Substitutions in a helical minibinder against a Chloroflexota cyclase

Target, a cyclase from Chloroflexota (possibly one domain of it): MDNPSKMQQFEKRSIMEGTADKMLAIHSTENAFQQLTPPPIFVRVHRDERTAITHGEVEFTLWVGPIPLHWIVMHEPGPTPHSFVDRMLQGPMAYWRHEHIFTDVEGGVELIDRIEYAHPKGWRGILTRILFNKLGLHGLFFYRHLRTRWLLRK

Starting binder, 90 residues: MSELEKELIKLLKELIKLFLELMKDEIKLDKADEEYLKAREKAKETGDPDEKKKAYRELMKEENKAMKIMKKVAKVIDKIEKVRAKIAEQ

Co-folded model of the target and the binder:
Amino acid sequence: MDNPSKMQQFEKRSIMEGTADKMLAIHSTENAFQQLTPPPIFVRVHRDERTAITHGEVEFTLWVGPIPLHWIVMHEPGPTPHSFVDRMLQGPMAYWRHEHIFTDVEGGVELIDRIEYAHPKGWRGILTRILFNKLGLHGLFFYRHLRTRWLLRK
Amino acid sequence: MSELEKELIKLLKELIKLFLELMKDEIKLDKADEEYLKAREKAKETGDPDEKKKAYRELMKEENKAMKIMKKVAKVIDKIEKVRAKIAEQ
């Protein structure tokens, strides 16, 4: 009897100088995806049909070194006014839903990245477990949060 | 391997060294974030902001250390993007 893909969760939270408005602005810039993604992971956007950071499709190839991974994601409103979701419509995972939550706090702003994901069955799931595991996500979002801190201070 | 590709590899190696420097500080920065969150909740309960203010200063101290390294990271990433653009023109 086949078991369904196991849903996994990842979360990174940081407090930094800035405001939720500024943080939203950083994520809304034309080159935000690449700015927040470290080499040798590179992003090539093929079409961007978003009318706002909270609405629309983006189609891109994520190059993890020499490995191309094609994605289509839908941007949706998040749980708060300063938040959004990118949810995979098509791509390498069985499931991928990423919440970005920006909250004004005393003295700064809180960034929460929260991801629900599942690996596909079979050979593709072996590949995605090598490329998208908790250790790799930790490193990616450690970088992403530091890069966000850098961009907020400029 | 072309000269541009050799330069890209050199820049990626430099970037890895900088990432390793950042990771040495990661535990301290993450702990400072957690301590600030705890102090913030305690200040809400007690009305006394002193522990929160101290924890925030420690968080900013750790953040400043990381940002010195991130300045170097930003410069290396700019160079990588310029080299990648030249390779794409070939």

The binder lays two helices across the site. The target contributes a helix running from His138 to Arg153, a strand from Lys12 to Met16, and nearby patches around Pro39 and from Val105 to Glu110. All structures and binding outcomes here are computed predictions, not measurements. Each variant is made from the incumbent, the best design so far, and compared with it.

The first variant, A66G, alters a helix 2 alanine that only grazes target Leu146. The predicted result is a large setback, and the starting design remains the incumbent. The variant cannot be placed reliably on the target. So slight a contact does not explain this, but glycine may destabilize the helix.

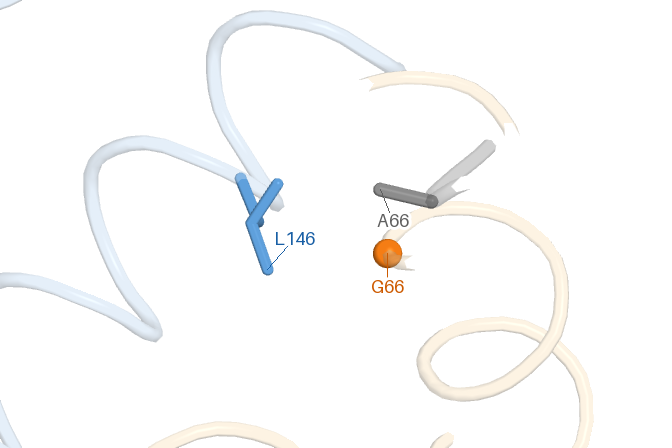
A66G beside target Leu146, with the old side chain gray, the new one orange and target residues blue. In every panel, a dashed line is a polar contact in that particular model; a bond that most other predictions lack is treated as absent in the text.

M23Y and M67V come together. Met23 brushes target Phe142, while Met67 lies against target Leu146, Arg149, Trp150 and Arg153. After these substitutions, the binder is predicted to hold on far more loosely, and neither is kept. Tyr23 rests on Phe142, but Val67 retains only faint contact with the target helix. The shorter valine is a plausible cause, though the pair does not isolate it.

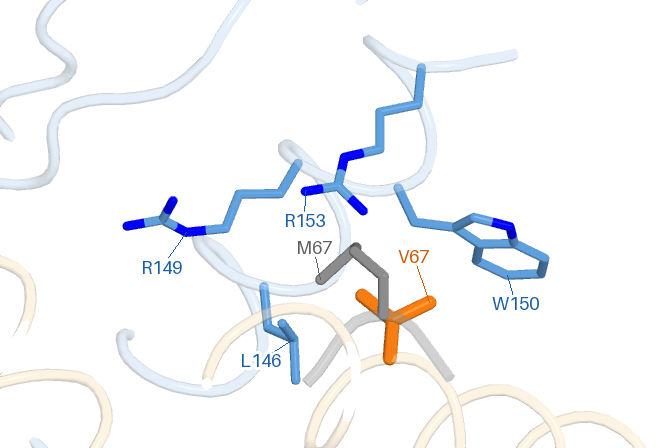
M67V with target Leu146, Arg149, Trp150 and Arg153.

The next variant combines F19M, L22A and A74D. Phe19 touches target Pro38 and Tyr143, Leu22 target Leu146, and Ala74 target Trp150. Introducing them improves predicted binding, and the variant becomes the incumbent. Met19 lies on target Phe142 and Tyr143, Ala22 meets Phe142, and Asp74 adds a salt bridge to target Arg147 while staying against Trp150. An acid suits this basic stretch of helix, but the credit cannot be divided among the three.

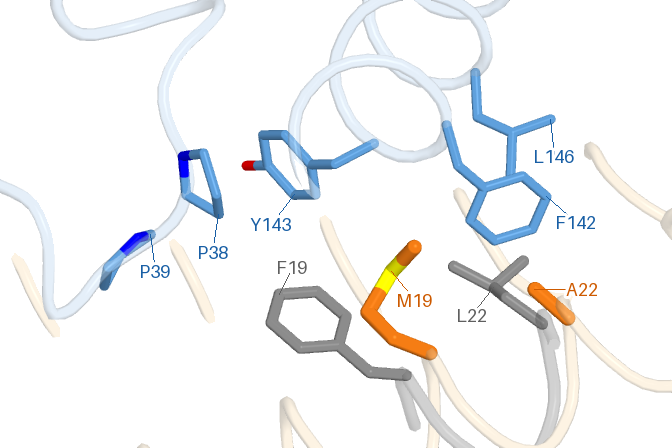
F19M and L22A with target Pro38, Pro39, Phe142, Tyr143 and Leu146.

D33S is paired with K71Y. Asp33 contacts target Ser14 and Ile15 and hydrogen-bonds to the Ile15 backbone, and Lys71 lies along target Trp150. This is probably a worse binder by the prediction, and it is set aside. Ser33 hydrogen-bonds to target Arg149 but leaves the strand, while Tyr71 keeps the Trp150 contact. Losing the attachment to the strand may be the cost.

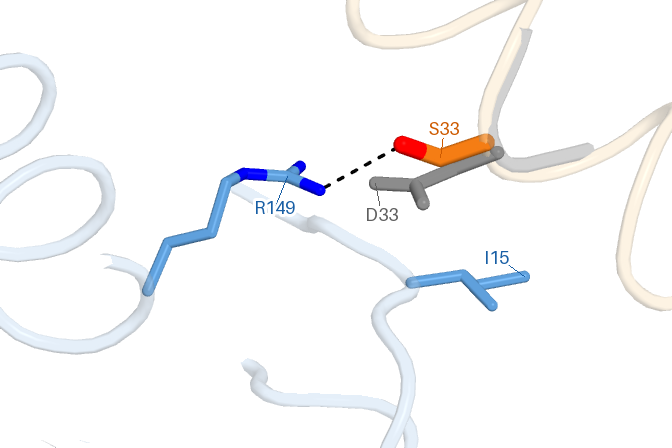
D33S with target Ile15 and Arg149, the old binder overlaid on the new pose.

Y56F removes the hydroxyl from a tyrosine that touches target Gly107 and hydrogen-bonds to its backbone. Owing to this substitution, the modelled complex strengthens, and Phe56 is carried forward. The ring now contacts target Ile15, Gly107 and Gly108, and binder Asp74 gains a salt bridge to target Lys154. Freed from placing a hydroxyl, the ring probably settles better between strand and loop.

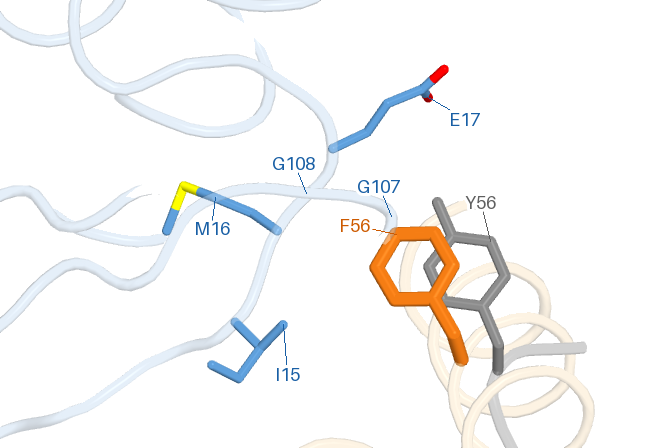
Y56F with target Ile15, Met16, Glu17, Gly107 and Gly108.

L12W and D33Y enlarge two side chains. Leu12 sits on target Pro39 and Pro40, and Asp33 holds the backbone of target Ile15. The predicted consequence for complex formation is a large loss, so the incumbent stands. Trp12 touches the same prolines. Tyr33 spreads over target Arg13 to Ile15 and hydrogen-bonds to target Glu110, but the backbone bond is gone. Binder Phe56 also loses Ile15 and Gly108, which suggests crowding along the strand.

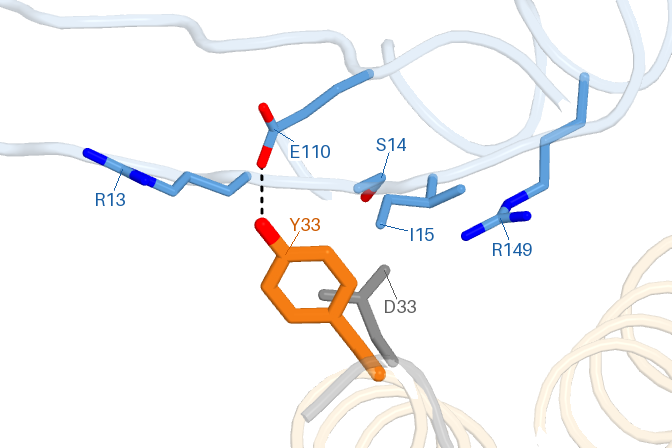
D33Y with target Arg13, Ser14, Ile15, Glu110 and Arg149.

E26D shortens an acid that rests on target Phe142. In sum, the change is predicted to be neutral, and Glu26 stays. Asp26 keeps that contact and forms a salt bridge with target Lys12, while binder Ala22 loses Phe142. Small gains and losses apparently cancel.

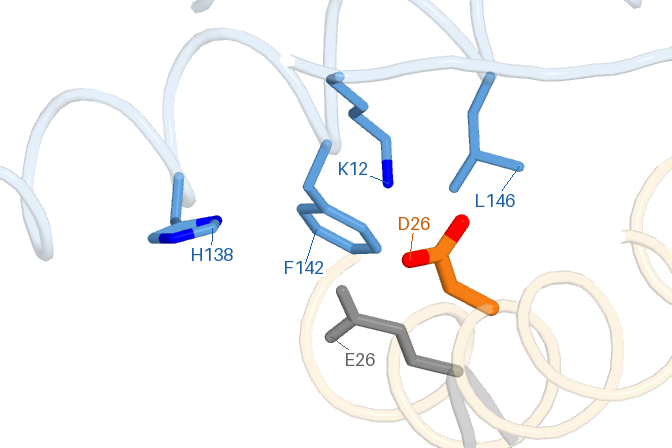
E26D with target Lys12, His138, Phe142 and Leu146.

L29R, L37A and K53L are made together. Leu29 lies against target Arg149, Leu37 against target Arg13, and Lys53 just reaches target Glu106. The resulting binder is expected to grip far more loosely and is dropped. Arg29 puts a positive charge beside Arg149, neither Ala37 nor Leu53 keeps a steady contact, and the pose shifts, breaking binder Asp33's bond to the strand. Repulsion and lost packing could both contribute.

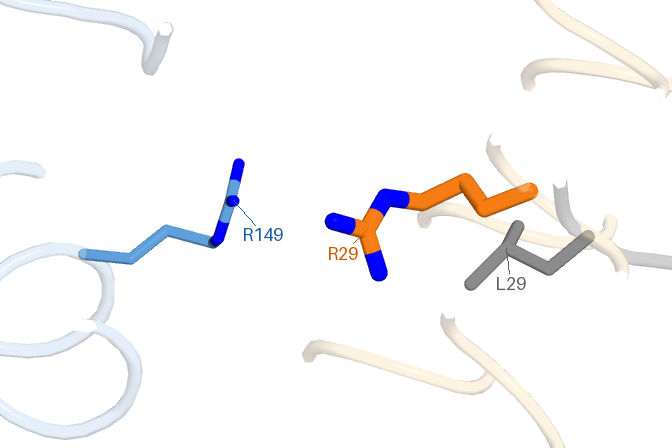
L29R with target Arg149, the old binder overlaid on the new pose.

M23Y returns, now with L37Y. In the incumbent, Met23 contacts target Phe142 and Leu37 contacts target Arg13. The two tyrosines bring an improvement in predicted binding, making this the new incumbent. Tyr23 stays on Phe142 and hydrogen-bonds to target His138. Tyr37 covers target Arg13, Ile15 and Glu110 and hydrogen-bonds to Glu110. Both seem to suit surfaces that offer a ring somewhere to rest and a hydroxyl a partner, though their separate shares are unknown.

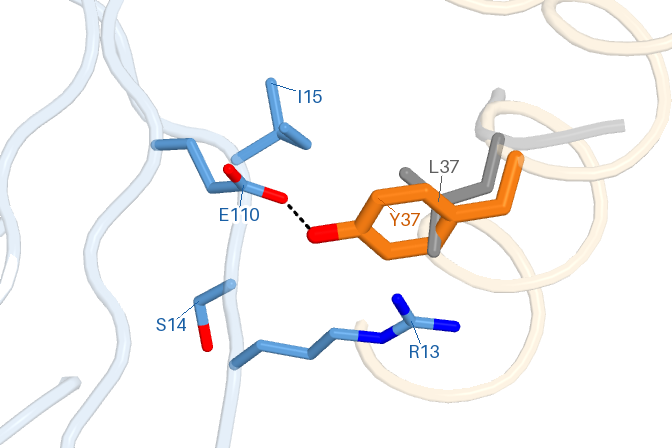
L37Y with target Arg13, Ser14, Ile15 and Glu110.

Y23L, E63M and N64E follow. Tyr23 engages target His138 and Phe142. Glu63 forms salt bridges with target Arg149 and Arg153 and bonds to the backbone of target Glu17, and Asn64 hydrogen-bonds to Arg153. The prediction is of a much worse binder, which is not retained. Leu23 only skims Phe142, and Met63 touches Glu17 and Arg149 without any charge pairing. Glu64 pairs with Arg153 but sits near the like charge of Glu17, so it is probably a poor replacement for the acid at 63.

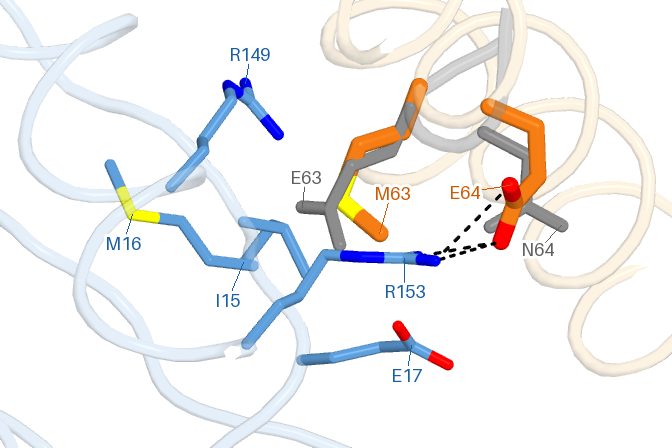
E63M and N64E with target Ile15, Met16, Glu17, Arg149 and Arg153.

Another variant joins Y36M, E63L and M70W. Tyr36 rests on target Ile15, Glu63 links the two target arginines, and Met70 lies among target Leu146, Arg147 and Trp150. The modelled complex weakens sharply, and the incumbent is unchanged. No dependable pose emerges, so the new contacts are unknown. Removing the acid and forcing a bulky ring against the target helix are both possible causes.

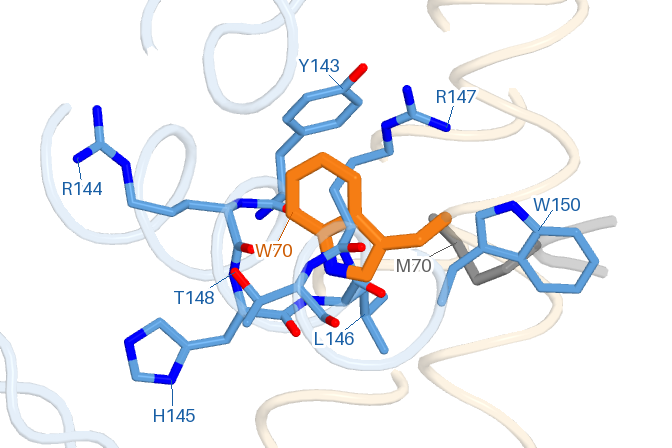
M70W with target Tyr143 to Thr148 and Trp150, the variant overlaid on the earlier design's pose.

L29Y, K53Y and K71L replace residues that touch target Arg149, Glu106 (faintly) and Trp150, respectively. The computed effect is a large loss of binding, and none is adopted. Tyr29 reaches target Phe142 and Leu146 and hydrogen-bonds to Arg149, Tyr53 finds no steady partner, and Leu71 stays on Trp150. The pose shifts, with binder Leu12 leaving target Pro39 and Pro40 and binder Met19 leaving Phe142. The ring at 29 may be displacing helix 1.

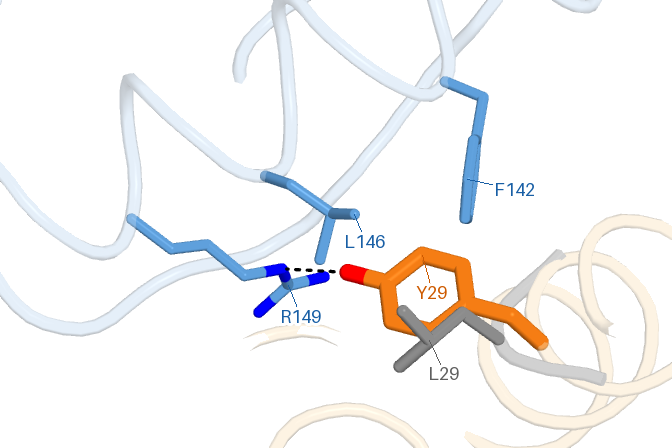
L29Y with target Phe142, Leu146 and Arg149, the old binder overlaid on the new pose.

L12F, D33E and E63R are tested together. Leu12 covers target Pro39 and Pro40, Asp33 bridges the target's Ile15 backbone and Arg149, and Glu63 pairs with target Arg149 and Arg153. The predicted outcome is a major setback, and the variant is discarded. Phe12 adds target Phe42, but Glu33 keeps only marginal contacts. Arg63 turns from the arginines to pair with target Glu17 and bond to the backbone of target Gly107. These new contacts apparently do not make up for what the original acids provide.

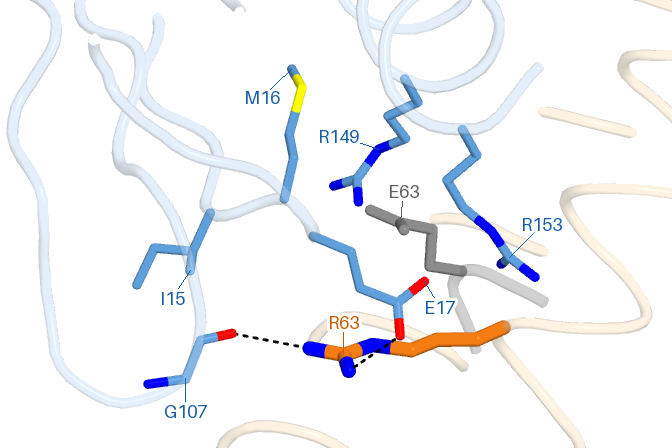
E63R with target Ile15, Met16, Glu17, Gly107, Arg149 and Arg153.

L29F alone changes the leucine lying against target Arg149. Afterwards the binder is predicted to hold more loosely, so Leu29 stays. Phe29 adds target Phe142 and Leu146, but the pose shifts, and binder Leu12 and Met19 lose the same partners as with Tyr29. This supports the inference that a ring here gains local contact at the expense of how helix 1 sits.

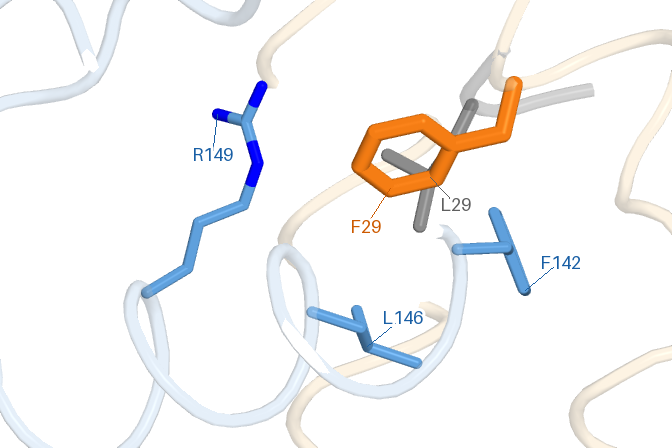
L29F with target Phe142, Leu146 and Arg149, the old binder overlaid on the new pose.

E81R reverses the charge of a helix 2 residue with no steady target contact. It produces no appreciable shift in predicted binding and is not kept. Arg81 finds no lasting partner either, which probably explains the indifference.

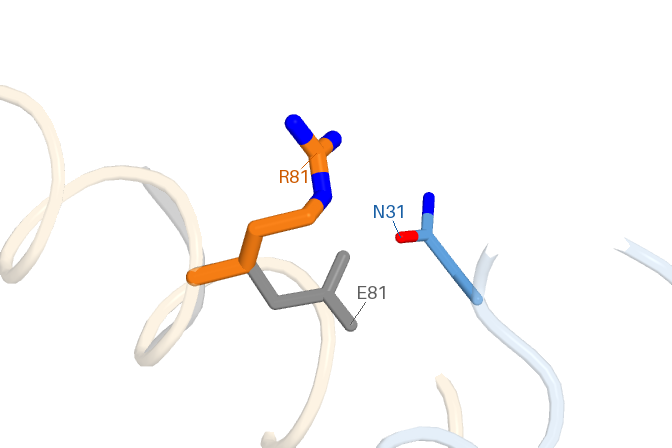
E81R with target Asn31.

M19Y replaces the methionine on target Phe142 and Tyr143. The prediction points to a neutral change, and Met19 remains. Tyr19 keeps Tyr143, exchanges Phe142 for target Pro38 and hydrogen-bonds to the backbone of target Pro39. This patch seems to accept either a flexible chain or a ring.

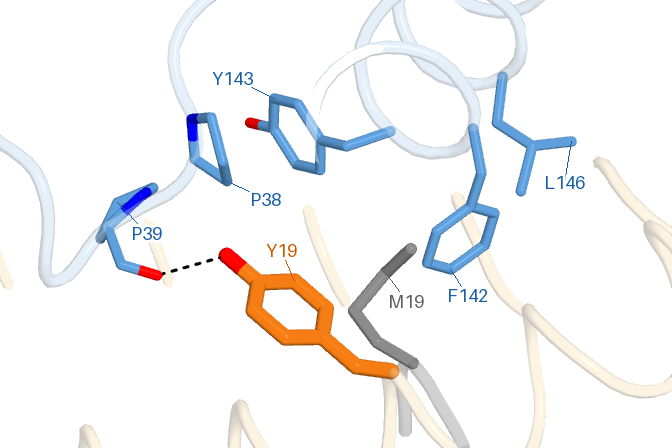
M19Y with target Pro38, Pro39, Phe142, Tyr143 and Leu146.

M67V is tried on its own, at the methionine contacting target Arg149, Trp150 and Arg153. The modelled complex weakens, and the incumbent stands. Val67 touches the same residues, though binder Asp74 loses a hydrogen bond to Trp150. The contacts explain little, but a short, branched valine probably fills the space less well and is less favorable in a helix. That would also fit the earlier loss with M23Y and M67V.

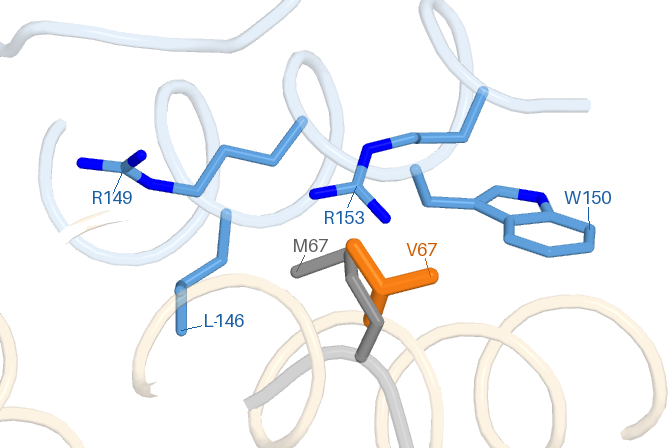
M67V with target Leu146, Arg149, Trp150 and Arg153.

The best design overall carries F19M, L22A, M23Y, L37Y, Y56F and A74D. It is predicted to bind far better than the starting design, and its interface is modelled with confidence.

Final binder: MSELEKELIKLLKELIKLMLEAYKDEIKLDKADEEYYKAREKAKETGDPDEKKKAFRELMKEENKAMKIMKKVDKVIDKIEKVRAKIAEQ

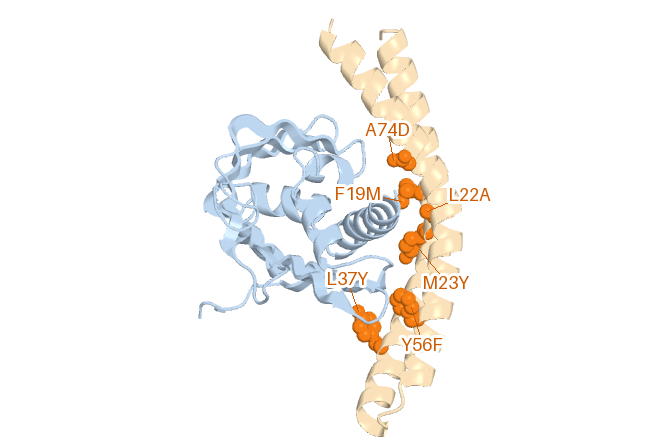
The whole final complex, with the target pale blue, the binder pale orange and the side chains that differ from the start as orange spheres.

Against this target, the predictions favor acids facing the basic helix: binder Glu63 at target Arg149 and Arg153, Asp74 at target Arg147 and Lys154, and a short Asp33 linking Arg149 to the backbone of target Ile15. Between the acids of helix 2, they favor long, flexible Met67 and Met70 around target Trp150. Rings suit binder position 56, where phenylalanine against target Ile15, Gly107 and Gly108 is preferred to tyrosine, and positions 23 and 37, where tyrosines can hydrogen-bond to target His138 and Glu110. Binder Leu12 covers the target's Pro39 and Pro40. Position 19 accepts methionine or tyrosine, 26 takes either acid, and 81 tolerates a charge reversal.

The predictions disfavor glycine at binder position 66, valine at 67 and a ring in place of Leu29, even when it adds contacts. Every variant that replaces Asp33 or Glu63 is also predicted to bind less well, although those substitutions always come with others, so the case for keeping both acids is consistent but indirect.